The binder covers a surface of a MaoC-like domain-containing protein from Alcaligenaceae, made up of several β-strands and the loops and short helical stretches beside them. The starting design is a 66-residue helical minibinder. Every structure here is a model, and every binding outcome is predicted from those models rather than measured.

Target sequence: MQPPRQLAAADLAVGQVVAQREIRLDAQAFAQFAALTGDAHPIHYDAGYAQRQGLRAPIAHGLLLVAISALGATPLSAQLHDAMVAMVDVEAVFMRPVYVDETVQCVYRVAQIEHVAKGRSKTTIEVSIHTTDAPPDAARQAHCVVHLTFLLKTHLQG

Starting binder sequence: METEDEYIVRFAREVLAEYGHYDPELAEAVRRLLAAGDRPSAMAQARRLERRALQRISEDFPLAGL

Folding the sequences together gives this model.
Amino acid sequence: MQPPRQLAAADLAVGQVVAQREIRLDAQAFAQFAALTGDAHPIHYDAGYAQRQGLRAPIAHGLLLVAISALGATPLSAQLHDAMVAMVDVEAVFMRPVYVDETVQCVYRVAQIEHVAKGRSKTTIEVSIHTTDAPPDAARQAHCVVHLTFLLKTHLQG
Amino acid sequence: METEDEYIVRFAREVLAEYGHYDPELAEAVRRLLAAGDRPSAMAQARRLERRALQRISEDFPLAGL
């Protein structure tokens, strides 16, 4: 097995789409997340409960949406193994629910690269999560937007 | 292909069109910085405007993040 070509922050550019993934979030995914986290709120599995809240179906945990945004779910993560110093911040905003059995697309775009000391760059990846019938890069139409901030080496010493 | 500068200008213009009404003072700052050609500052302020708008939208759907 050949390791992927390694990248550093200097190889990334603001505005660049660096990964995409598509995932169907079914009832089993909801149940697995609930079991892992202990978050058994009925809004995530009880159709009657969800209906009484004005929702057409159970909805994904907000934190499940954050979890599926993980960089490790993308090929880019393997290309950053050498440059990765830390993940330093995660922020999320939730605009619309994701219903059980919906398929979402996650679009990963470089939002900011800030040069810092010690040959490192704080690199923010914006992950827009939307249903498959929404425009891929339209954060204003997204169900959830996650910002992942990493501390990366600016250059690899080779 | 779109350069970083072209992306920044497009992003800021889209944020102004979609979200400018959420913070008119910040929207005006973005417009001035674009006109001045100060793209790094325009990008920074456009991202602040976008974030403020998304948080306001999120308040209208309080169950979405539950």

The binder meets the target through its first helix, its third helix and a C-terminal tail. Each round makes substitutions in the incumbent, the best design so far, and is judged against it.

Round 1 tests S58K in the third helix, where Ser58 hydrogen-bonds to the backbone of target Phe94. Predicted affinity decreases sharply. The variant has no reliable pose, probably because a long lysine cannot replace a short hydroxyl so close to the target backbone.

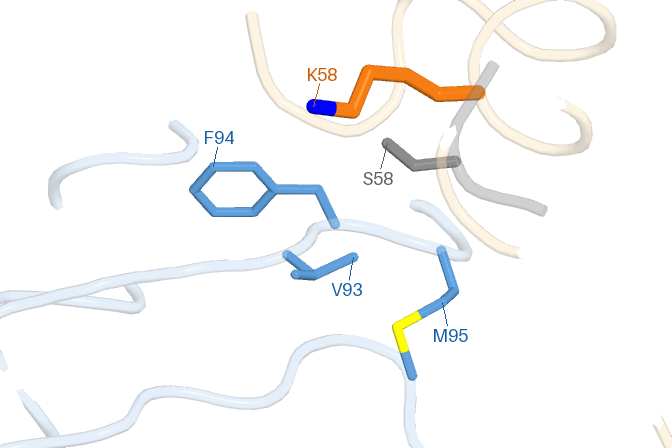
S58K near target Val93, Phe94 and Met95, with the old side chain in gray, the new one in orange and target residues in blue. In every panel, a dashed line is a polar contact in that particular model; only those that persist from model to model count as bonds in the text.

In round 2, I57V shortens a side chain that rests against target Met95. The variant ranks about level with the incumbent and is not kept. Valine still reaches Met95, so the extra carbon of isoleucine seems dispensable.

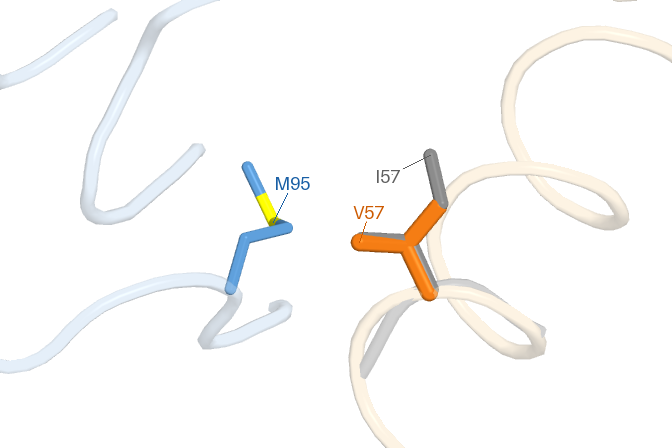
I57V beside target Met95.

Round 3 combines Y7R/Y19H/R51A/L66I. Tyr7 lies against target Val14, Gly15 and Arg109, and Tyr19 contacts target Arg140 and hydrogen-bonds to its backbone. Arg51 forms a salt bridge with target Glu91, while Leu66 sits on target His41 and Ile43. The calculation strongly disfavors the set. No dependable complex emerges, and the loss cannot be assigned to any one substitution.

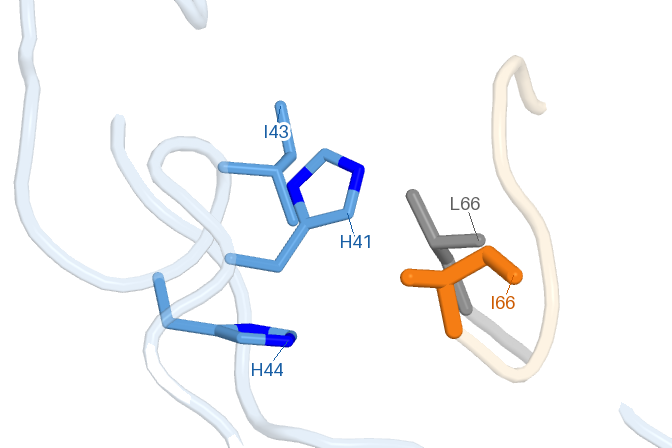
L66I with target His41, Ile43 and His44.

Round 4 introduces E4L/Y7E/E50D/A64E. Glu4 touches target Ala13 and Val14 and hydrogen-bonds to the Val14 backbone, next to the patch covered by Tyr7. Glu50 lies near the like-charged target Glu126, and Ala64 nestles against target Phe94, Arg96 and Pro97. This variant ranks far worse, and its placement is uncertain. Putting carboxylates at two packing positions is a plausible cause, though neither is tested alone.

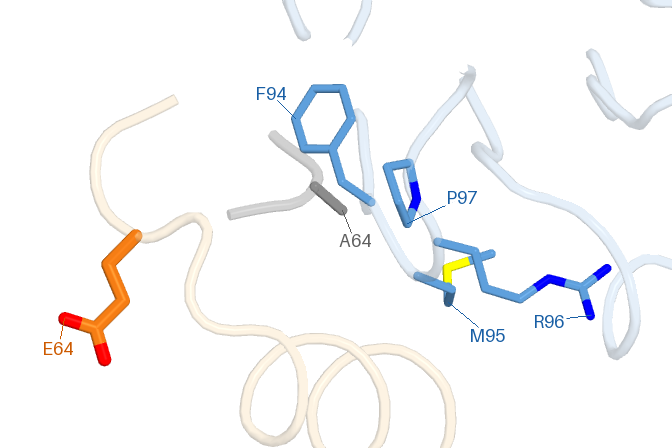
A64E, with the variant laid onto the earlier design's pose, beside target Phe94, Met95, Arg96 and Pro97.

R51E, in round 5, reverses the charge of the arginine paired with target Glu91. The change is computed to be highly unfavorable. The model settles on no clear pose, presumably because an attraction has become a repulsion between carboxylates.

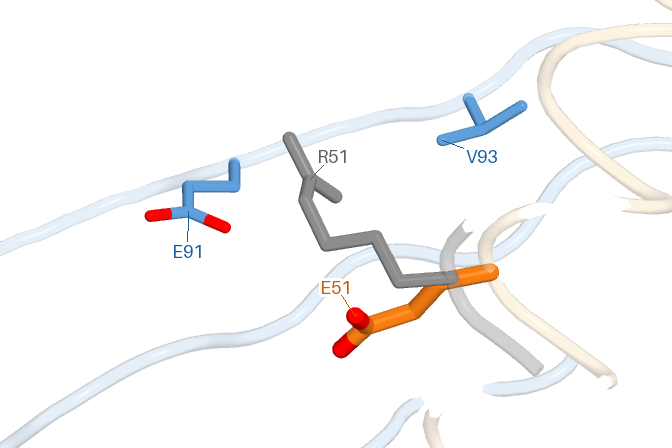
R51E near target Glu91 and Val93.

Round 6 makes F61S in the tail, where Phe61 only grazes target Met95. Predicted affinity increases, and the variant becomes the incumbent. Ser61 hydrogen-bonds to the Met95 backbone, likely a better use of the position than a largely idle ring. The salt bridge from Arg51 to target Glu91 is lost, which suggests that it is not essential.

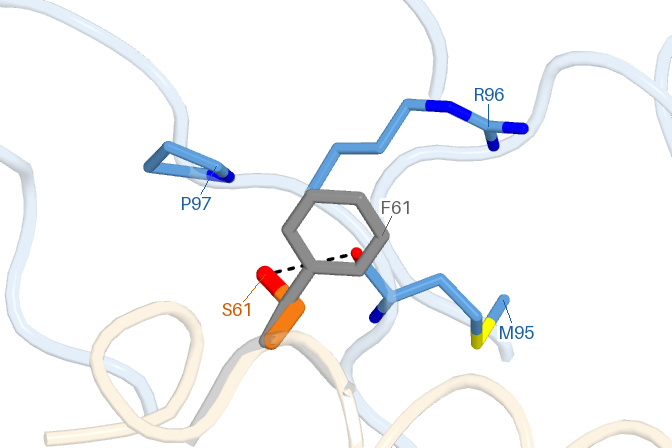
F61S beside target Met95, Arg96 and Pro97.

Round 7 tries E4D, shortening the glutamate that touches target Val14 and hydrogen-bonds to its backbone. It underperforms in silico by a wide margin. Asp4 loses the hydrogen bond and only skims target Ala13 and Val14, although these contacts alone do not account for so large a drop.

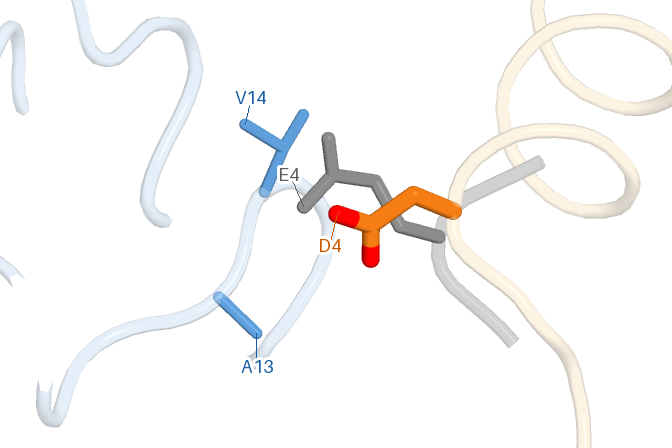
E4D near target Ala13 and Val14.

Round 8 applies Y7L/R10K/R51K/L66I. Tyr7 covers target Val14, Gly15 and Arg109, with binder Arg10 close to that same arginine. Arg51 now scarcely reaches target Glu91, and Leu66 contacts target His41 and Ile43. The combination ranks much worse.

Leu7 shifts to target Gly15 and Gln16, Lys10 has no lasting contact, and Lys51 pairs with Glu91. Ile66 keeps His41 and makes a backbone hydrogen bond with target Gly62, but both it and binder Leu63 lose Ile43. Elsewhere, binder Glu14 pairs with target Arg109 and binder Met43 meets target Val14. The lost packing may outweigh these gains.

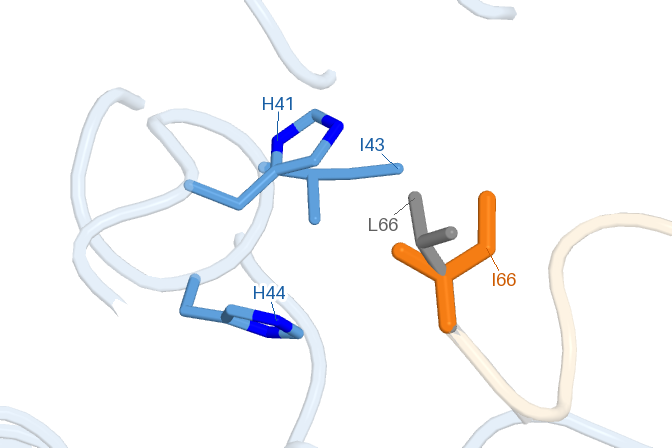
L66I alongside target His41, Ile43 and His44.

In round 9, E4P replaces the glutamate hydrogen-bonded to the backbone of target Val14. Predicted affinity is essentially unchanged, and the incumbent stays. Pro4 merely brushes target Ala13 and Val14, while binder Glu18 gains a hydrogen bond to target Gln141. Proline often suits the start of a helix, but the contacts do not clearly explain why it fares so differently from aspartate.

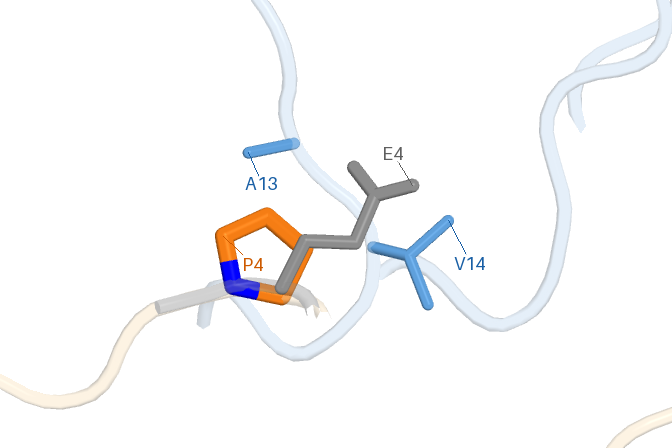
E4P near target Ala13 and Val14.

Round 10 brings together E14K/L54K/S58Q/L66A. Binder Glu14 has no persistent partner, whereas Leu54 lies on target Val93, Met95 and Val145. Ser58 bonds to the target Phe94 backbone, and Leu66 rests on target His41 and Ile43. The set is strongly disfavored by the calculation and yields no trustworthy pose. A charge on a hydrophobic patch, crowding at position 58 and a truncated tail contact could each contribute.

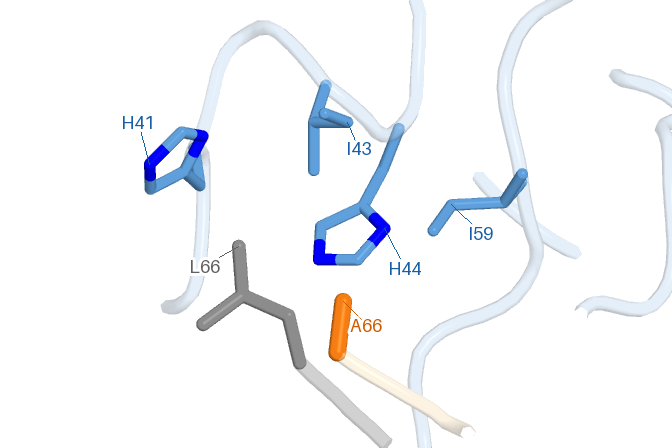
L66A with target His41, Ile43, His44 and Ile59.

Round 11 pairs R10D/S61Y, altering the arginine near target Arg109 and the serine bonded to the target Met95 backbone. Predicted affinity decreases steeply, with no well-defined complex. Aspartate ought to complement Arg109, so the return of a bulky ring at position 61 is a suspect, but the two effects cannot be separated.

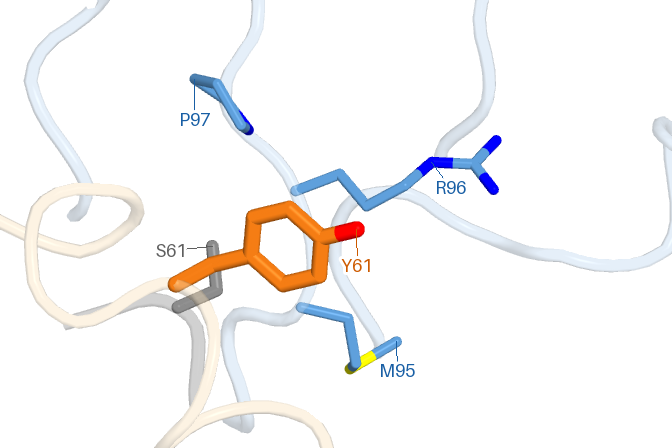
S61Y beside target Met95, Arg96 and Pro97.

Round 12 examines Y7R/L54R/S61H/L66I. On the target, Tyr7 contacts Val14, Gly15 and Arg109; Leu54 contacts Val93, Met95 and Val145; Ser61 bonds to the Met95 backbone; and Leu66 touches His41 and Ile43. The variant underperforms in silico.

Arg7 makes only glancing contact with target Ala13 and Val14, and binder Glu4 stops packing against Val14. Arg54 keeps Met95 and Val145 and pairs with target Glu126, but gives up Val93. His61 retains the backbone bond and leans on Met95, while binder Arg47 gains a bond to the target Ala111 backbone. Ile66 again trades Ile43 for a backbone bond with target Gly62. As in round 8, new polar contacts apparently fail to repay lost packing.

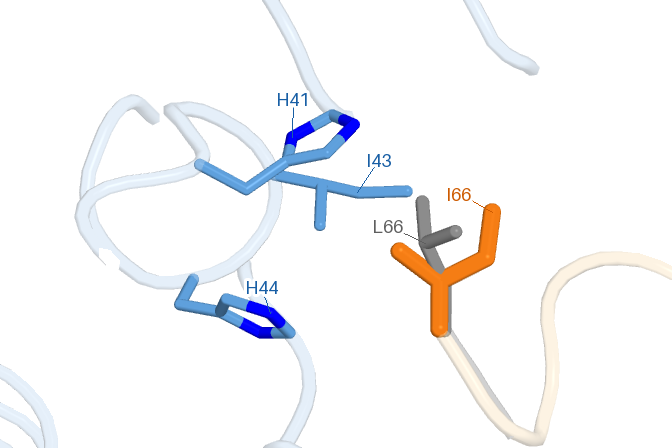
L66I next to target His41, Ile43 and His44.

L66P, in round 13, changes only the terminal leucine lying on target His41 and Ile43. It is computed to be very unfavorable, and no convincing pose remains. Proline has less reach and constrains the backbone, either of which could unseat the tail.

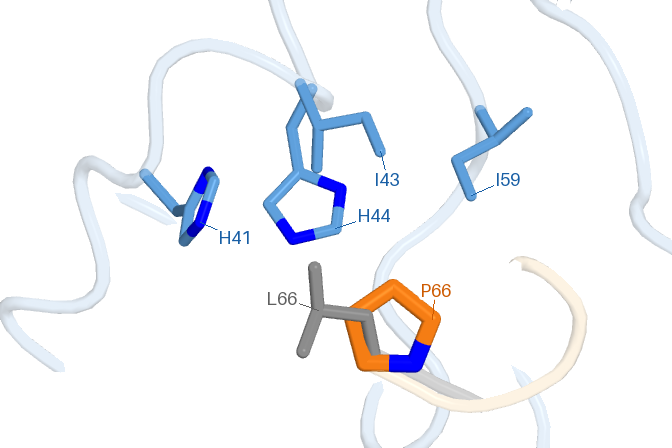
L66P with target His41, Ile43, His44 and Ile59.

Round 14 tests E4P/E18N/R51M/Q55R. Glu4 bonds to the target Val14 backbone, Glu18 forms a salt bridge with target Arg140, Arg51 is marginally in contact with target Glu91, and Gln55 lies against target Val93. The variant outperforms the incumbent in silico, and all four substitutions are carried forward.

Pro4 touches the target only lightly, and Asn18 has no stable partner. Met51 packs against target Val93 and His147, while Arg55 keeps the Val93 contact and forms a salt bridge with Glu91. Since E4P alone is neutral, the gain may come from this division of labor, with position 55 supplying charge and position 51 nonpolar surface. No variant isolates either change.

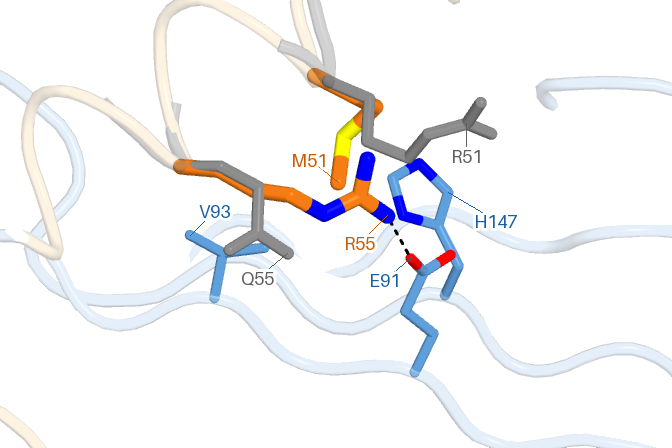
R51M/Q55R with target Glu91, Val93 and His147.

Round 15 makes P40K/E50D. Pro40, in the third helix, has no consistent target contact, and Glu50 sits near target Glu126. The pair ranks better and is adopted. Lys40 also stays clear of the target, Asp50 remains near Glu126, and Met51 loses its contact with target Val93, so the contacts offer no explanation. Lysine may suit the helix better, or the shorter acid may ease repulsion.

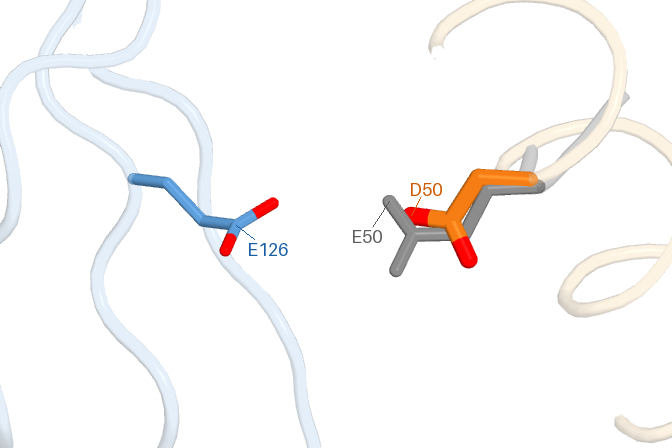
E50D near target Glu126.

In round 16, A64L enlarges the alanine tucked against target Phe94, Arg96 and Pro97. Predicted affinity decreases. Leu64 keeps those neighbors and adds target Met95, so the likely cost is crowding in a space that suits a methyl group.

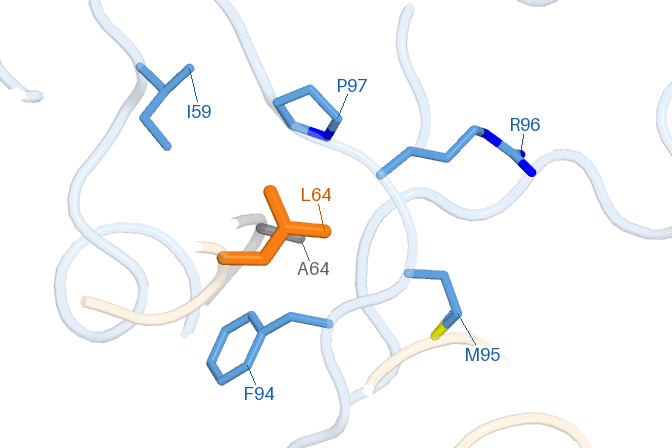
A64L among target Ile59, Phe94, Met95, Arg96 and Pro97.

The best design overall is the round 15 variant, which carries E4P/E18N/P40K/E50D/R51M/Q55R/F61S. It ranks far better than the starting design, and its interface is predicted with confidence.

Final binder sequence: METPDEYIVRFAREVLANYGHYDPELAEAVRRLLAAGDRKSAMAQARRLDMRALRRISEDSPLAGL

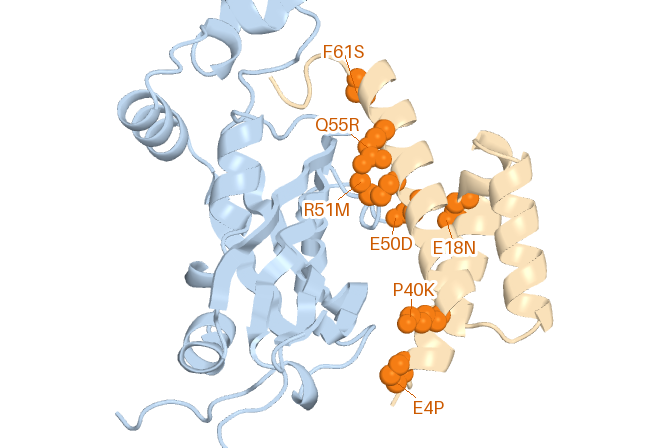
The final complex, with the target in pale blue, the binder in pale orange and side chains that differ from the start as orange spheres.

The predictions favor a third helix that lays nonpolar side chains across the target's strands: Leu54 on Val93, Met95 and Val145, isoleucine or valine at position 57 on Met95, and Met51 on His147. Alongside them, binder Arg55 pairs with target Glu91 and binder Arg47 hydrogen-bonds to target Gln112. Small hydroxyl side chains at binder positions 58 and 61 suit the backbone of target Phe94 and Met95. In the tail, the models prefer a small Ala64 against target Phe94, Arg96 and Pro97, with Leu63 on target Ile43 and Leu55, and Leu66 on target His41 and Ile43. The first helix retains Tyr7 over target Val14, Gly15 and Arg109, although that residue is only ever replaced together with others.

The calculations disfavor lysine at binder position 58, extra bulk at 64, proline at 66, aspartate at 4 and an acid at 51 facing target Glu91. Combinations that gain salt bridges or hydrogen bonds at the expense of established packing are also predicted to bind less well.